# Mutations in a minibinder designed against EthD

Target, the bacterial ethyl tert-butyl ether degradation protein EthD: MVKISILYPNSKGSRFDLSYYSQTHMPMAIDLLGTHTGFKGVSVEHGLGGATPGTEATYVAMCHYHFDAVESFMAAFTPHAAILQNDMQNYTDIEPVIQVNEVLISR

Starting minibinder, 89 residues: QLITLDLTVYVEDFEDIEELLEIAEEIAEEAVDEIEENDIDVDNLTITFYYYEDGEPKIAVLFVWLRNNKKRIFYFIEDGKLKVRRIKR

Backbone model:
């Protein structure tokens, strides 16, 4: 079980349309990627703030895809890469940080 | 509606991921040049590079070209991790 995290850093002057991201982009991405048998789930998240008083969230938004293997994510993403990448301009000018995680515990 | 050209390439002779990426970059650059030189009417190009491992096809590299956004992106797996290389050109 792997988790592919797509994280949008909170940066001064950047644009992030949370409504489009959560109501249009991510539902489309889930429908497209969710057809692969390796797809196990996703969470889509809005950064509410940092834990230290007066600090902003490090990431304005993020999503986490759960797949059985990173190769399954790659296979699921490949046919839809152009559509999903073109759609990014509709909600953000932020270059996301992408991290692959091994899931050690899930409850 | 955006028009996407999707190509598939099978790579046979390479020693490691670095050589595979060099092959992929060369082929991708030639394909983009062909589209531009011949005024081919497409908005996006994807090239999926496969190799065989124990008789099974595996995705080695995905190249994505977004013509209107001027983005060139390589996605590949190295040591079980997804890597992304973005080219500014």
């Amino acid at each position: 079980m792997v988790k592919i995290s797509i994280l949008y850093p909170n940066s001064k002057g950047s644009r992030f349309d949370l409504s489009y991201y959560s109501q249009t982009h991510m539902p489309m991405a889930i429908d497209l990627l969710g057809t692969h048998t390796g797809f196990k789930g996703v969470s889509v998240e809005h950064g509410l703030g940092g834990a230290t008083p007066g600090t902003e969230a490090t990431y304005v938004a993020m999503c986490h895809y759960h797949f059985d293997a990173v190769e399954s994510f790659m296979a699921a993403f490949t046919p839809h890469a152009a559509i999903l990448q073109n759609d990014m301009q509709n909600y953000t000018d932020i270059e996301p940080v992408i991290q692959v995680n091994e899931v050690l515990i899930s409850r | 509606q955006l028009i996407t050209l999707d190509l598939t390439v099978y790579v046979e002779d390479f020693e490691d991921i670095e050589e595979l990426l060099e092959i992929a970059e060369e082929i991708a650059e030639e394909a983009v040049d062909e589209i531009e030189e011949n005024d081919i009417d497409v908005d996006n190009l994807t090239i999926t590079f496969y190799y065989y491992e124990d008789g099974e096809p595996k995705i080695a590299v995905l190249f994505v070209w977004l013509r209107n956004n001027k983005k060139r992106i390589f996605y590949f797996i190295e040591d079980g991790k997804l890597k992304v290389r973005r080219i500014k050109r």

The site comprised a helical stretch of the target from Val70 to Gln89, with nearby loop and strand residues including Glu95. The binder faced it mainly with β-strands. All structures were computed, and each outcome came from comparing predicted interfaces, without experimental measurement.

Each design was made from, and compared with, the best so far, called the parent sequence. Mutated residues belong to the binder, and their contact partners to the target.

## Asn69 to Gln

Loop residue Asn69 hydrogen-bonded to target Asn86. Predicted binding by the Gln variant surpassed that of the parent sequence, and the mutation was carried forward. Gln69 kept the bond and also reached target Gln89, probably through its extra methylene group.

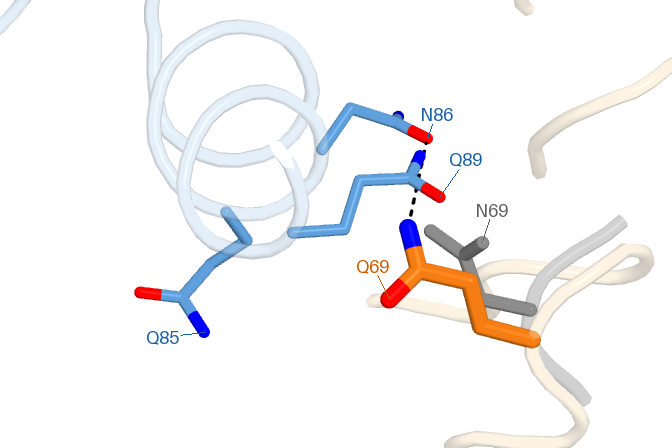
Asn69 (gray) to Gln (orange), with target Gln85, Asn86 and Gln89 (blue). Dashes in these pictures mark polar contacts in a single prediction; the discussion ignores those that don't recur across predictions.

## Leu66 to Phe

Leu66, on strand 3, lay against target Gln85 and Asn86. With Phe, the binder's modelled hold was much weaker. The ring kept both contacts and added target Ala82, so lost contacts did not explain the result.

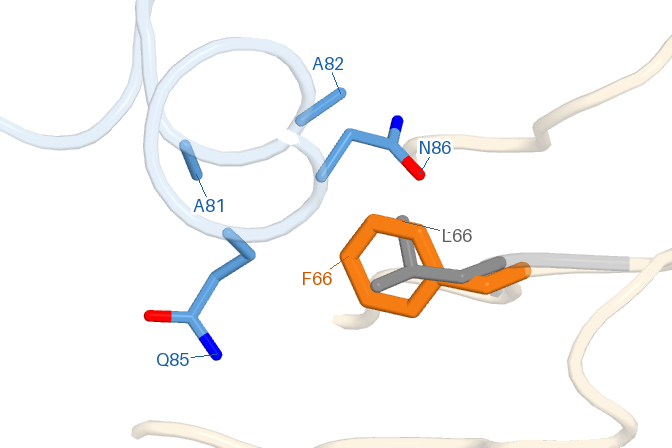
Leu66 to Phe, with target Ala81, Ala82, Gln85 and Asn86.

## Val61 to Ile, Val64 to Tyr, Leu66 to Lys

On strand 3, Val61 grazed target Met74, Val64 grazed Ala81 and Ala82, and Leu66 met Gln85 and Asn86. Together, the mutations greatly diminished predicted binding. The binder could not be placed reliably, perhaps because of added bulk and charge against the helix.

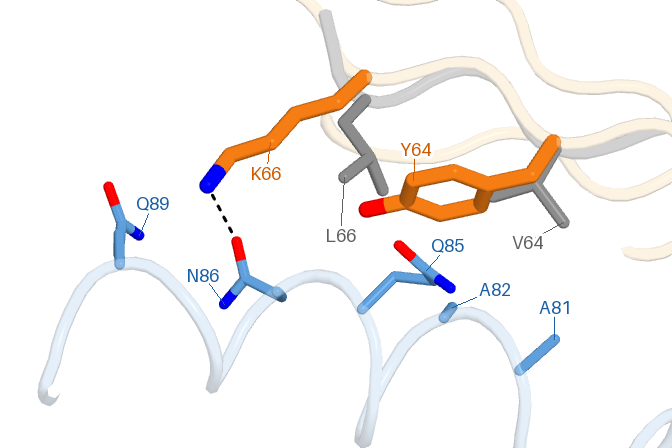
Val64 to Tyr and Leu66 to Lys, with target Ala81, Ala82, Gln85 and Asn86.

## Leu2 to Ile, Tyr75 to Glu, Lys81 to Tyr

Leu2 contacted target Asn86, and Lys81 brushed Val70. Tyr75, on strand 4, covered target Met74 and Phe77 and hydrogen-bonded to Gln85. This design was predicted to perform far worse than the parent sequence. Glu75 kept the bond but lost Met74, Ile2 only skimmed Asn86, and binder Asn44 lost its hydrogen bond. A carboxylate probably suited the nonpolar patch poorly.

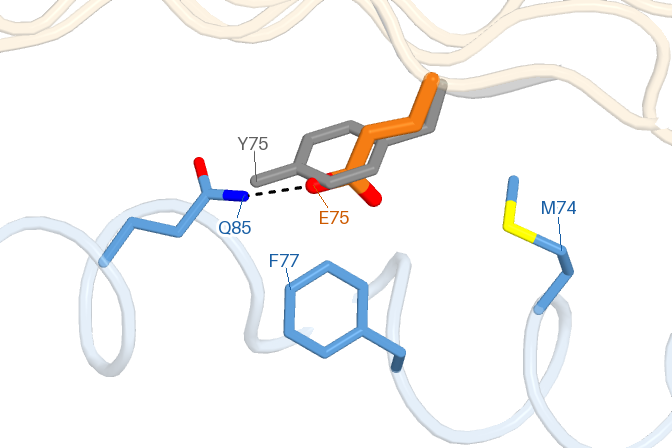
Tyr75 to Glu, with target Met74, Phe77 and Gln85.

## Asn44 to Ser, Leu66 to Gln

Asn44, on strand 2, touched target Ala82 and hydrogen-bonded to Asn86, which Leu66 also contacted. Computed binding trailed far behind that of the parent sequence. Ser44 scarcely reached Ala82, while Gln66 bonded to that residue's backbone. Binder Leu2 and Thr46 gained contacts, but positions 44 and 69 lost their bonds to target Asn86, a plausible cause.

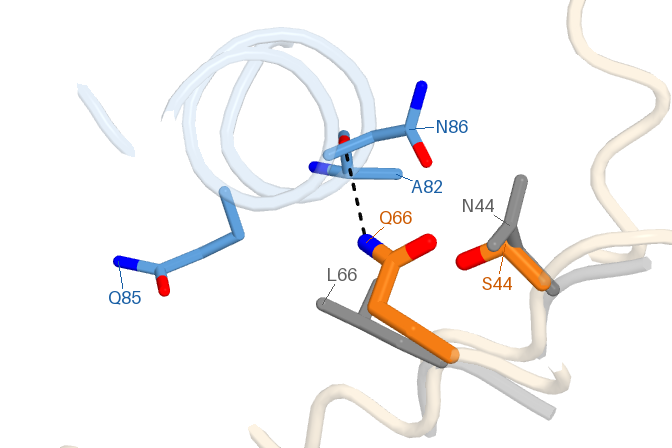
Leu66 to Gln and Asn44 to Ser, with target Ala82, Gln85 and Asn86.

## Leu66 to Tyr

Tyr replaced the leucine beside target Gln85 and Asn86. The predicted hold was much weaker, and no dependable complex emerged. Together with the Phe result, this suggested that aromatic rings fitted poorly here.

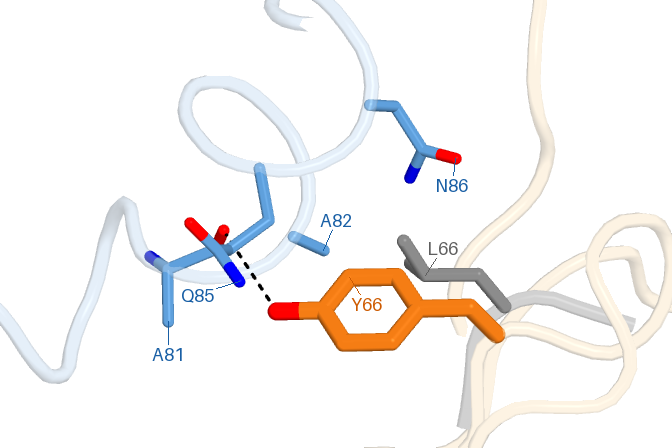
Leu66 to Tyr, with target Ala81, Ala82, Gln85 and Asn86.

## Gln69 to Phe, Ile73 to Leu, Arg86 to Phe

Gln69 engaged target Asn86 and Gln89, Ile73 touched Gln85, and Arg86, on strand 5, formed a salt bridge with Glu95. The mutations sharply diminished modelled binding. Leu73 kept its contact, but Phe69 lost the hydrogen bond and Phe86 the salt bridge. A new bridge from binder Lys71 to Glu95 apparently did not compensate.

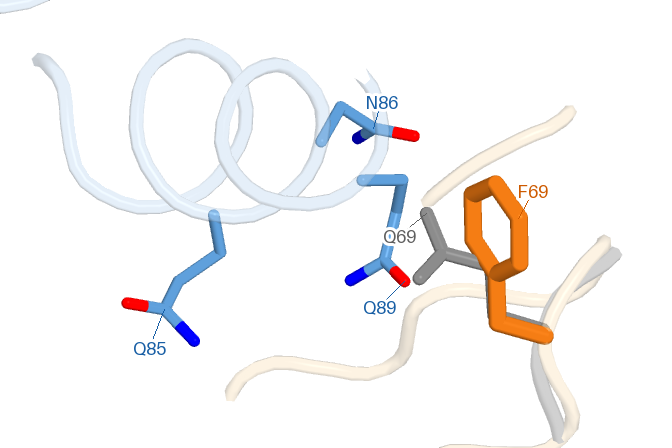
Gln69 to Phe, with target Gln85, Asn86 and Gln89.

## Leu66 to Arg, Tyr75 to Gln

Between them, Leu66 and Tyr75 covered target Met74, Phe77, Gln85 and Asn86. In the prediction, this design performed far worse than the parent sequence. Its placement was uncertain, possibly because flexible polar side chains had replaced hydrophobic surface.

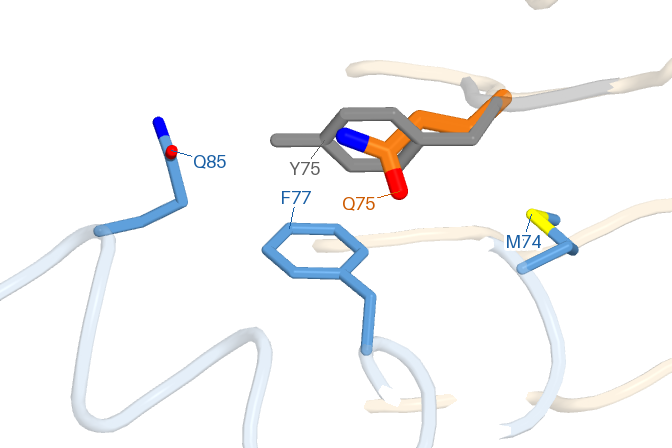
Tyr75 to Gln, overlaid on the earlier design's pose, with target Met74, Phe77 and Gln85.

## Ile27 to Val, Phe76 to Trp

Ile27, in helix 1, had no persistent target contact, and Phe76, on strand 4, grazed target Met74. Predicted binding surpassed that of the parent sequence, and both mutations were retained. Val27 and Trp76 made no new contacts that would explain the gain.

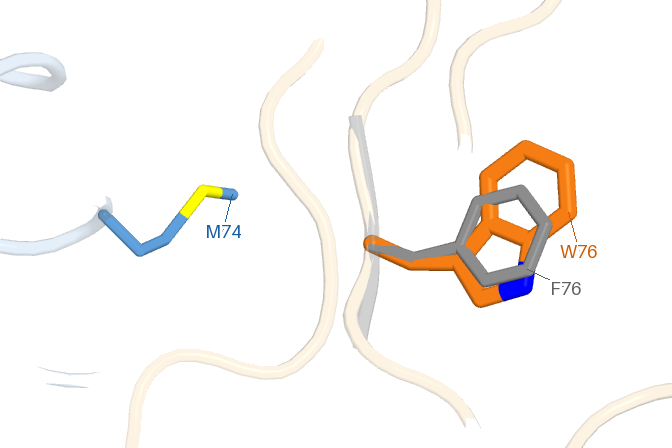
Phe76 to Trp, with target Met74.

## Asn44 to Tyr, Leu62 to Val, Leu82 to Gln

Asn44 engaged target Ala82 and Asn86, Leu62 on strand 3 met Phe77 and Thr78, and Leu82 on strand 5 met Phe73. The variant's modelled hold was far weaker, with no reliable binding orientation. Shortening one leucine and making the other polar may have eroded hydrophobic packing.

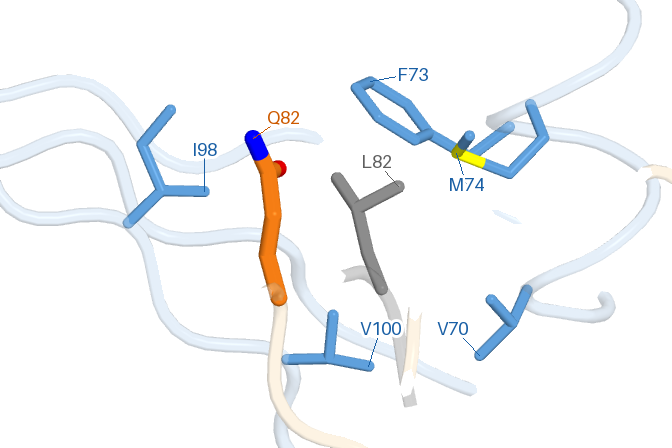
Leu82 to Gln, with target Val70, Phe73, Met74, Ile98 and Val100.

## Ile35 to Val, Arg67 to Lys, Arg85 to Lys

These helix, loop and strand residues made no lasting target contact. Predicted binding was essentially unaffected, and the parent sequence stayed. The conservative replacements likewise remained outside the interface.

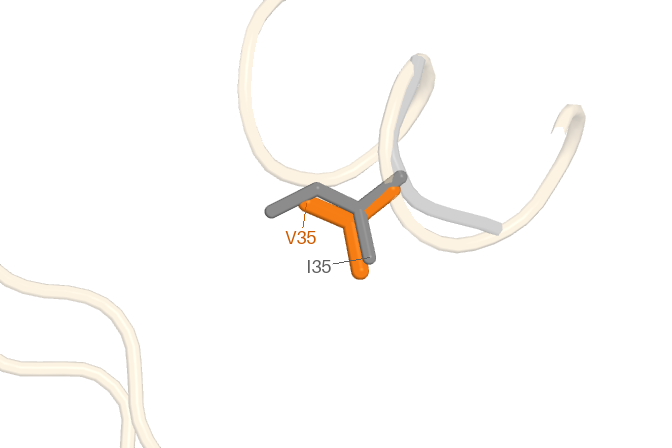
Ile35 to Val, with no target residue near enough to draw.

## Asn44 to Glu, Ile77 to Ala

Asn44 bonded to target Asn86, while Ile77, on strand 4, rested against Val70, Glu71 and Met74. This design was predicted to perform worse than the parent sequence. Both replacements made only glancing contacts, and binder Leu2 lost Asn86. These losses probably outweighed a new contact between binder Leu82 and Met74.

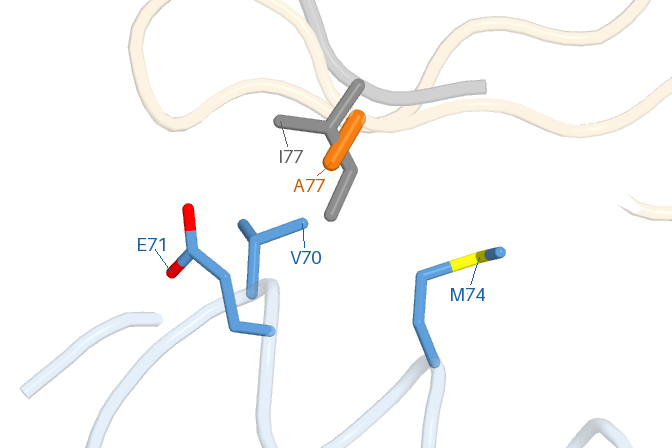
Ile77 to Ala, with target Val70, Glu71 and Met74.

## Tyr75 to Leu, Arg86 to His

Tyr75 contacted target Met74, Phe77 and Gln85, and Arg86 paired with Glu95. Computed binding fell far short of that of the parent sequence. Leu75 no longer reached Gln85, His86 formed no salt bridge, and binder Val64 lost its packing against Ala82. Both replacements may have been too short, and histidine is usually uncharged.

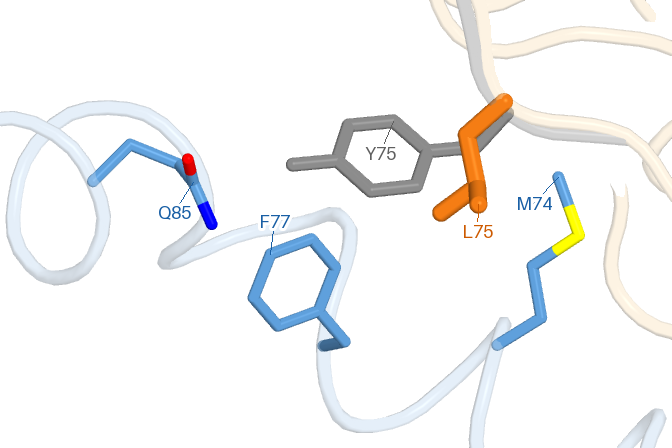
Tyr75 to Leu, with target Met74, Phe77 and Gln85.

## Thr46 to Val, Tyr52 to Glu, Ala60 to Gly

Of these strand residues, only Thr46 reached the target, brushing Ala82. The predicted hold was about the same, and the mutations were not kept. Val46 remained similarly peripheral, and the other two gained no partners.

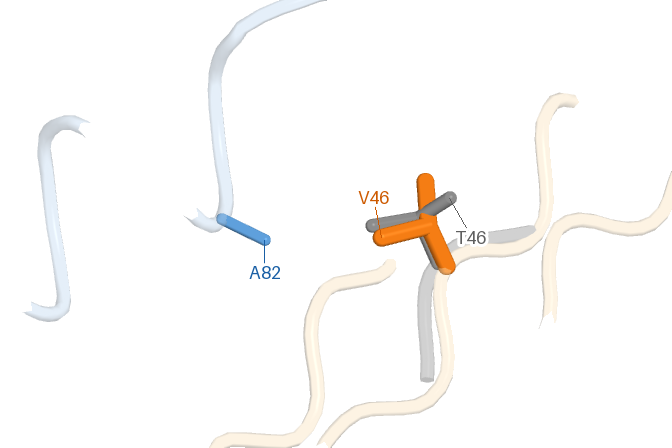
Thr46 to Val, with target Ala82.

## Ile73 to Thr, Arg86 to Lys

Ile73, on strand 4, touched target Gln85, and Arg86 paired with Glu95. Modelled binding was largely unaffected, and the parent sequence stayed. Thr73 and binder Tyr75 lost packing against Gln85, but Lys86 preserved the salt bridge, suggesting that either positive side chain could serve.

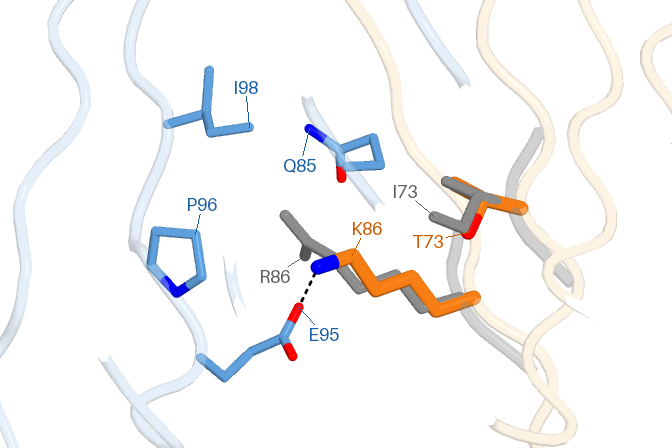
Arg86 to Lys and Ile73 to Thr, with target Gln85, Glu95, Pro96 and Ile98.

## Glu26 to Asp

Glu26, in helix 1, had no regular target partner. The Asp form was predicted to perform on a par with the parent sequence and was not adopted. Asp26 also stayed off the interface, and binder Tyr75 lost packing against Gln85 at no evident cost.

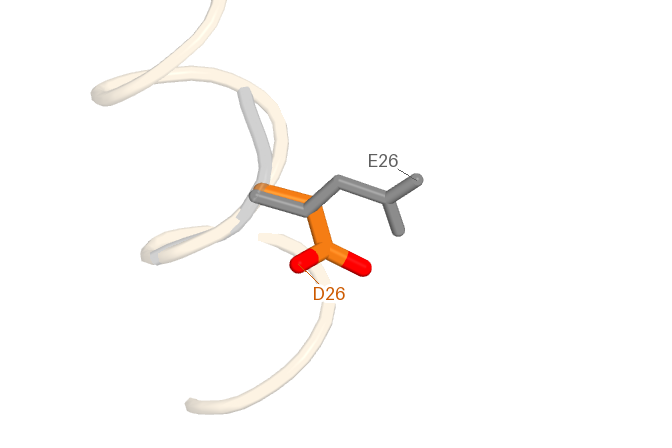
Glu26 to Asp, with no target residue near enough to draw.

## Leu62 to Val, Gln69 to Gly, Ile73 to Lys

Leu62 met target Phe77 and Thr78, Gln69 engaged Asn86 and Gln89, and Ile73 touched Gln85. Predicted binding trailed that of the parent sequence by a wide margin. No trustworthy arrangement emerged, perhaps because nonpolar bulk and a hydrogen-bonding side chain were removed together.

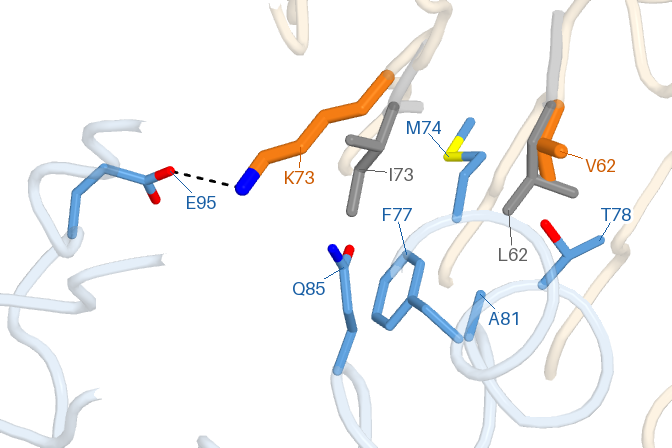
Leu62 to Val and Ile73 to Lys, with target Phe77, Thr78, Gln85 and Glu95.

## Leu62 to Tyr, Leu82 to Asn

Leu62 lay against target Phe77 and Thr78, and Leu82 against Phe73. The computed hold was much weaker, and the binder's position was unresolved. Tyr62 may have crowded the helix, or polar Asn82 may have suited Phe73 poorly.

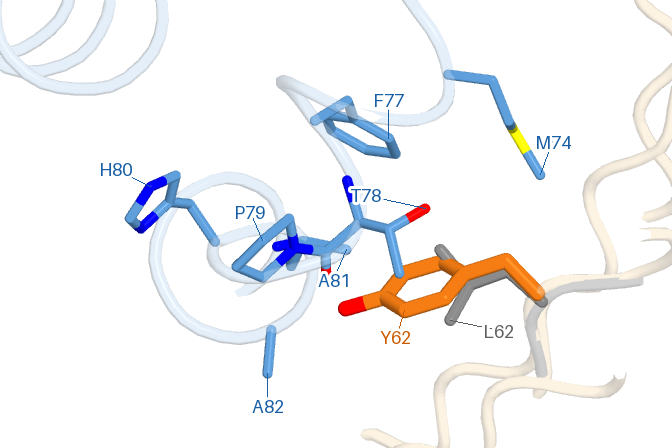
Leu62 to Tyr, overlaid on the earlier design's pose, with target residues including Met74, Phe77 and Thr78.

## Ala60 to Gly, Tyr75 to Phe, Lys81 to Gln

Ala60 had no stable target contact, Lys81 brushed target Val70, and Tyr75 covered Met74, Phe77 and Gln85, hydrogen-bonding to the last. The mutations enhanced predicted binding and were retained. Phe75 kept the packing without the bond, binder Arg86 now bonded to Gln85, and Gln81 grazed target Val100. Gly60 gained no contact. The ring thus seemed more important than its hydroxyl, although no single mutation could be credited.

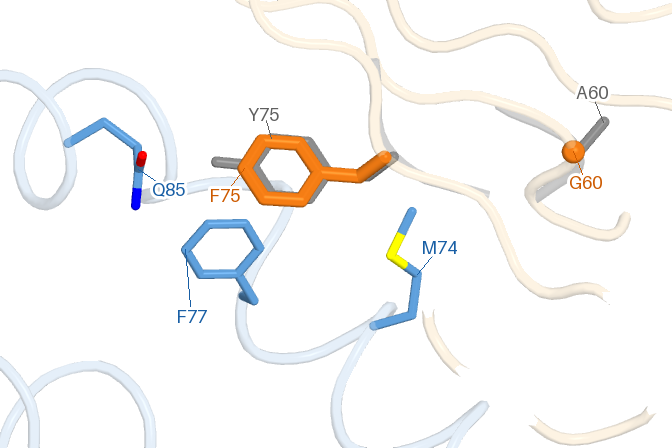
Tyr75 to Phe and Ala60 to Gly, with target Met74, Phe77 and Gln85.

## Final design and preferences of the site

The best design overall was: QLITLDLTVYVEDFEDIEELLEIAEEVAEEAVDEIEENDIDVDNLTITFYYYEDGEPKIGVLFVWLRNQKKRIFFWIEDGQLKVRRIKR

It combined Ile27 to Val, Ala60 to Gly, Asn69 to Gln, Tyr75 to Phe, Phe76 to Trp and Lys81 to Gln. Its interface was confidently modelled, and its predicted binding far exceeded that of the starting sequence.

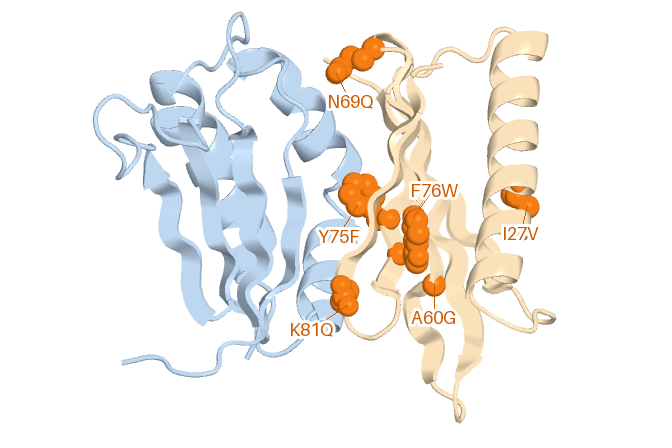
The final complex, with the target pale blue, the binder pale orange and mutated side chains as orange spheres.

The predictions favored a largely hydrophobic sheet over target Val70 to Thr78, formed by binder Thr48, Ile59, Leu62, Ile77, Leu82 and an aromatic ring at position 75. Against target Gln85 and Asn86, they favored Leu66. Polar contacts completed the interface: binder Asn44 and Gln69 hydrogen-bonded to target Asn86, and Arg or Lys at binder position 86 paired with target Glu95.

The clearest change to avoid was an aromatic residue at binder position 66. The predictions also disfavored polar replacements at 66, 75 or 82, resizing Leu62, shortening Ile77, and losing the bonds to target Asn86 or the positive charge at binder position 86. These lessons were less certain, because only positions 66 and 69 were mutated singly at the interface.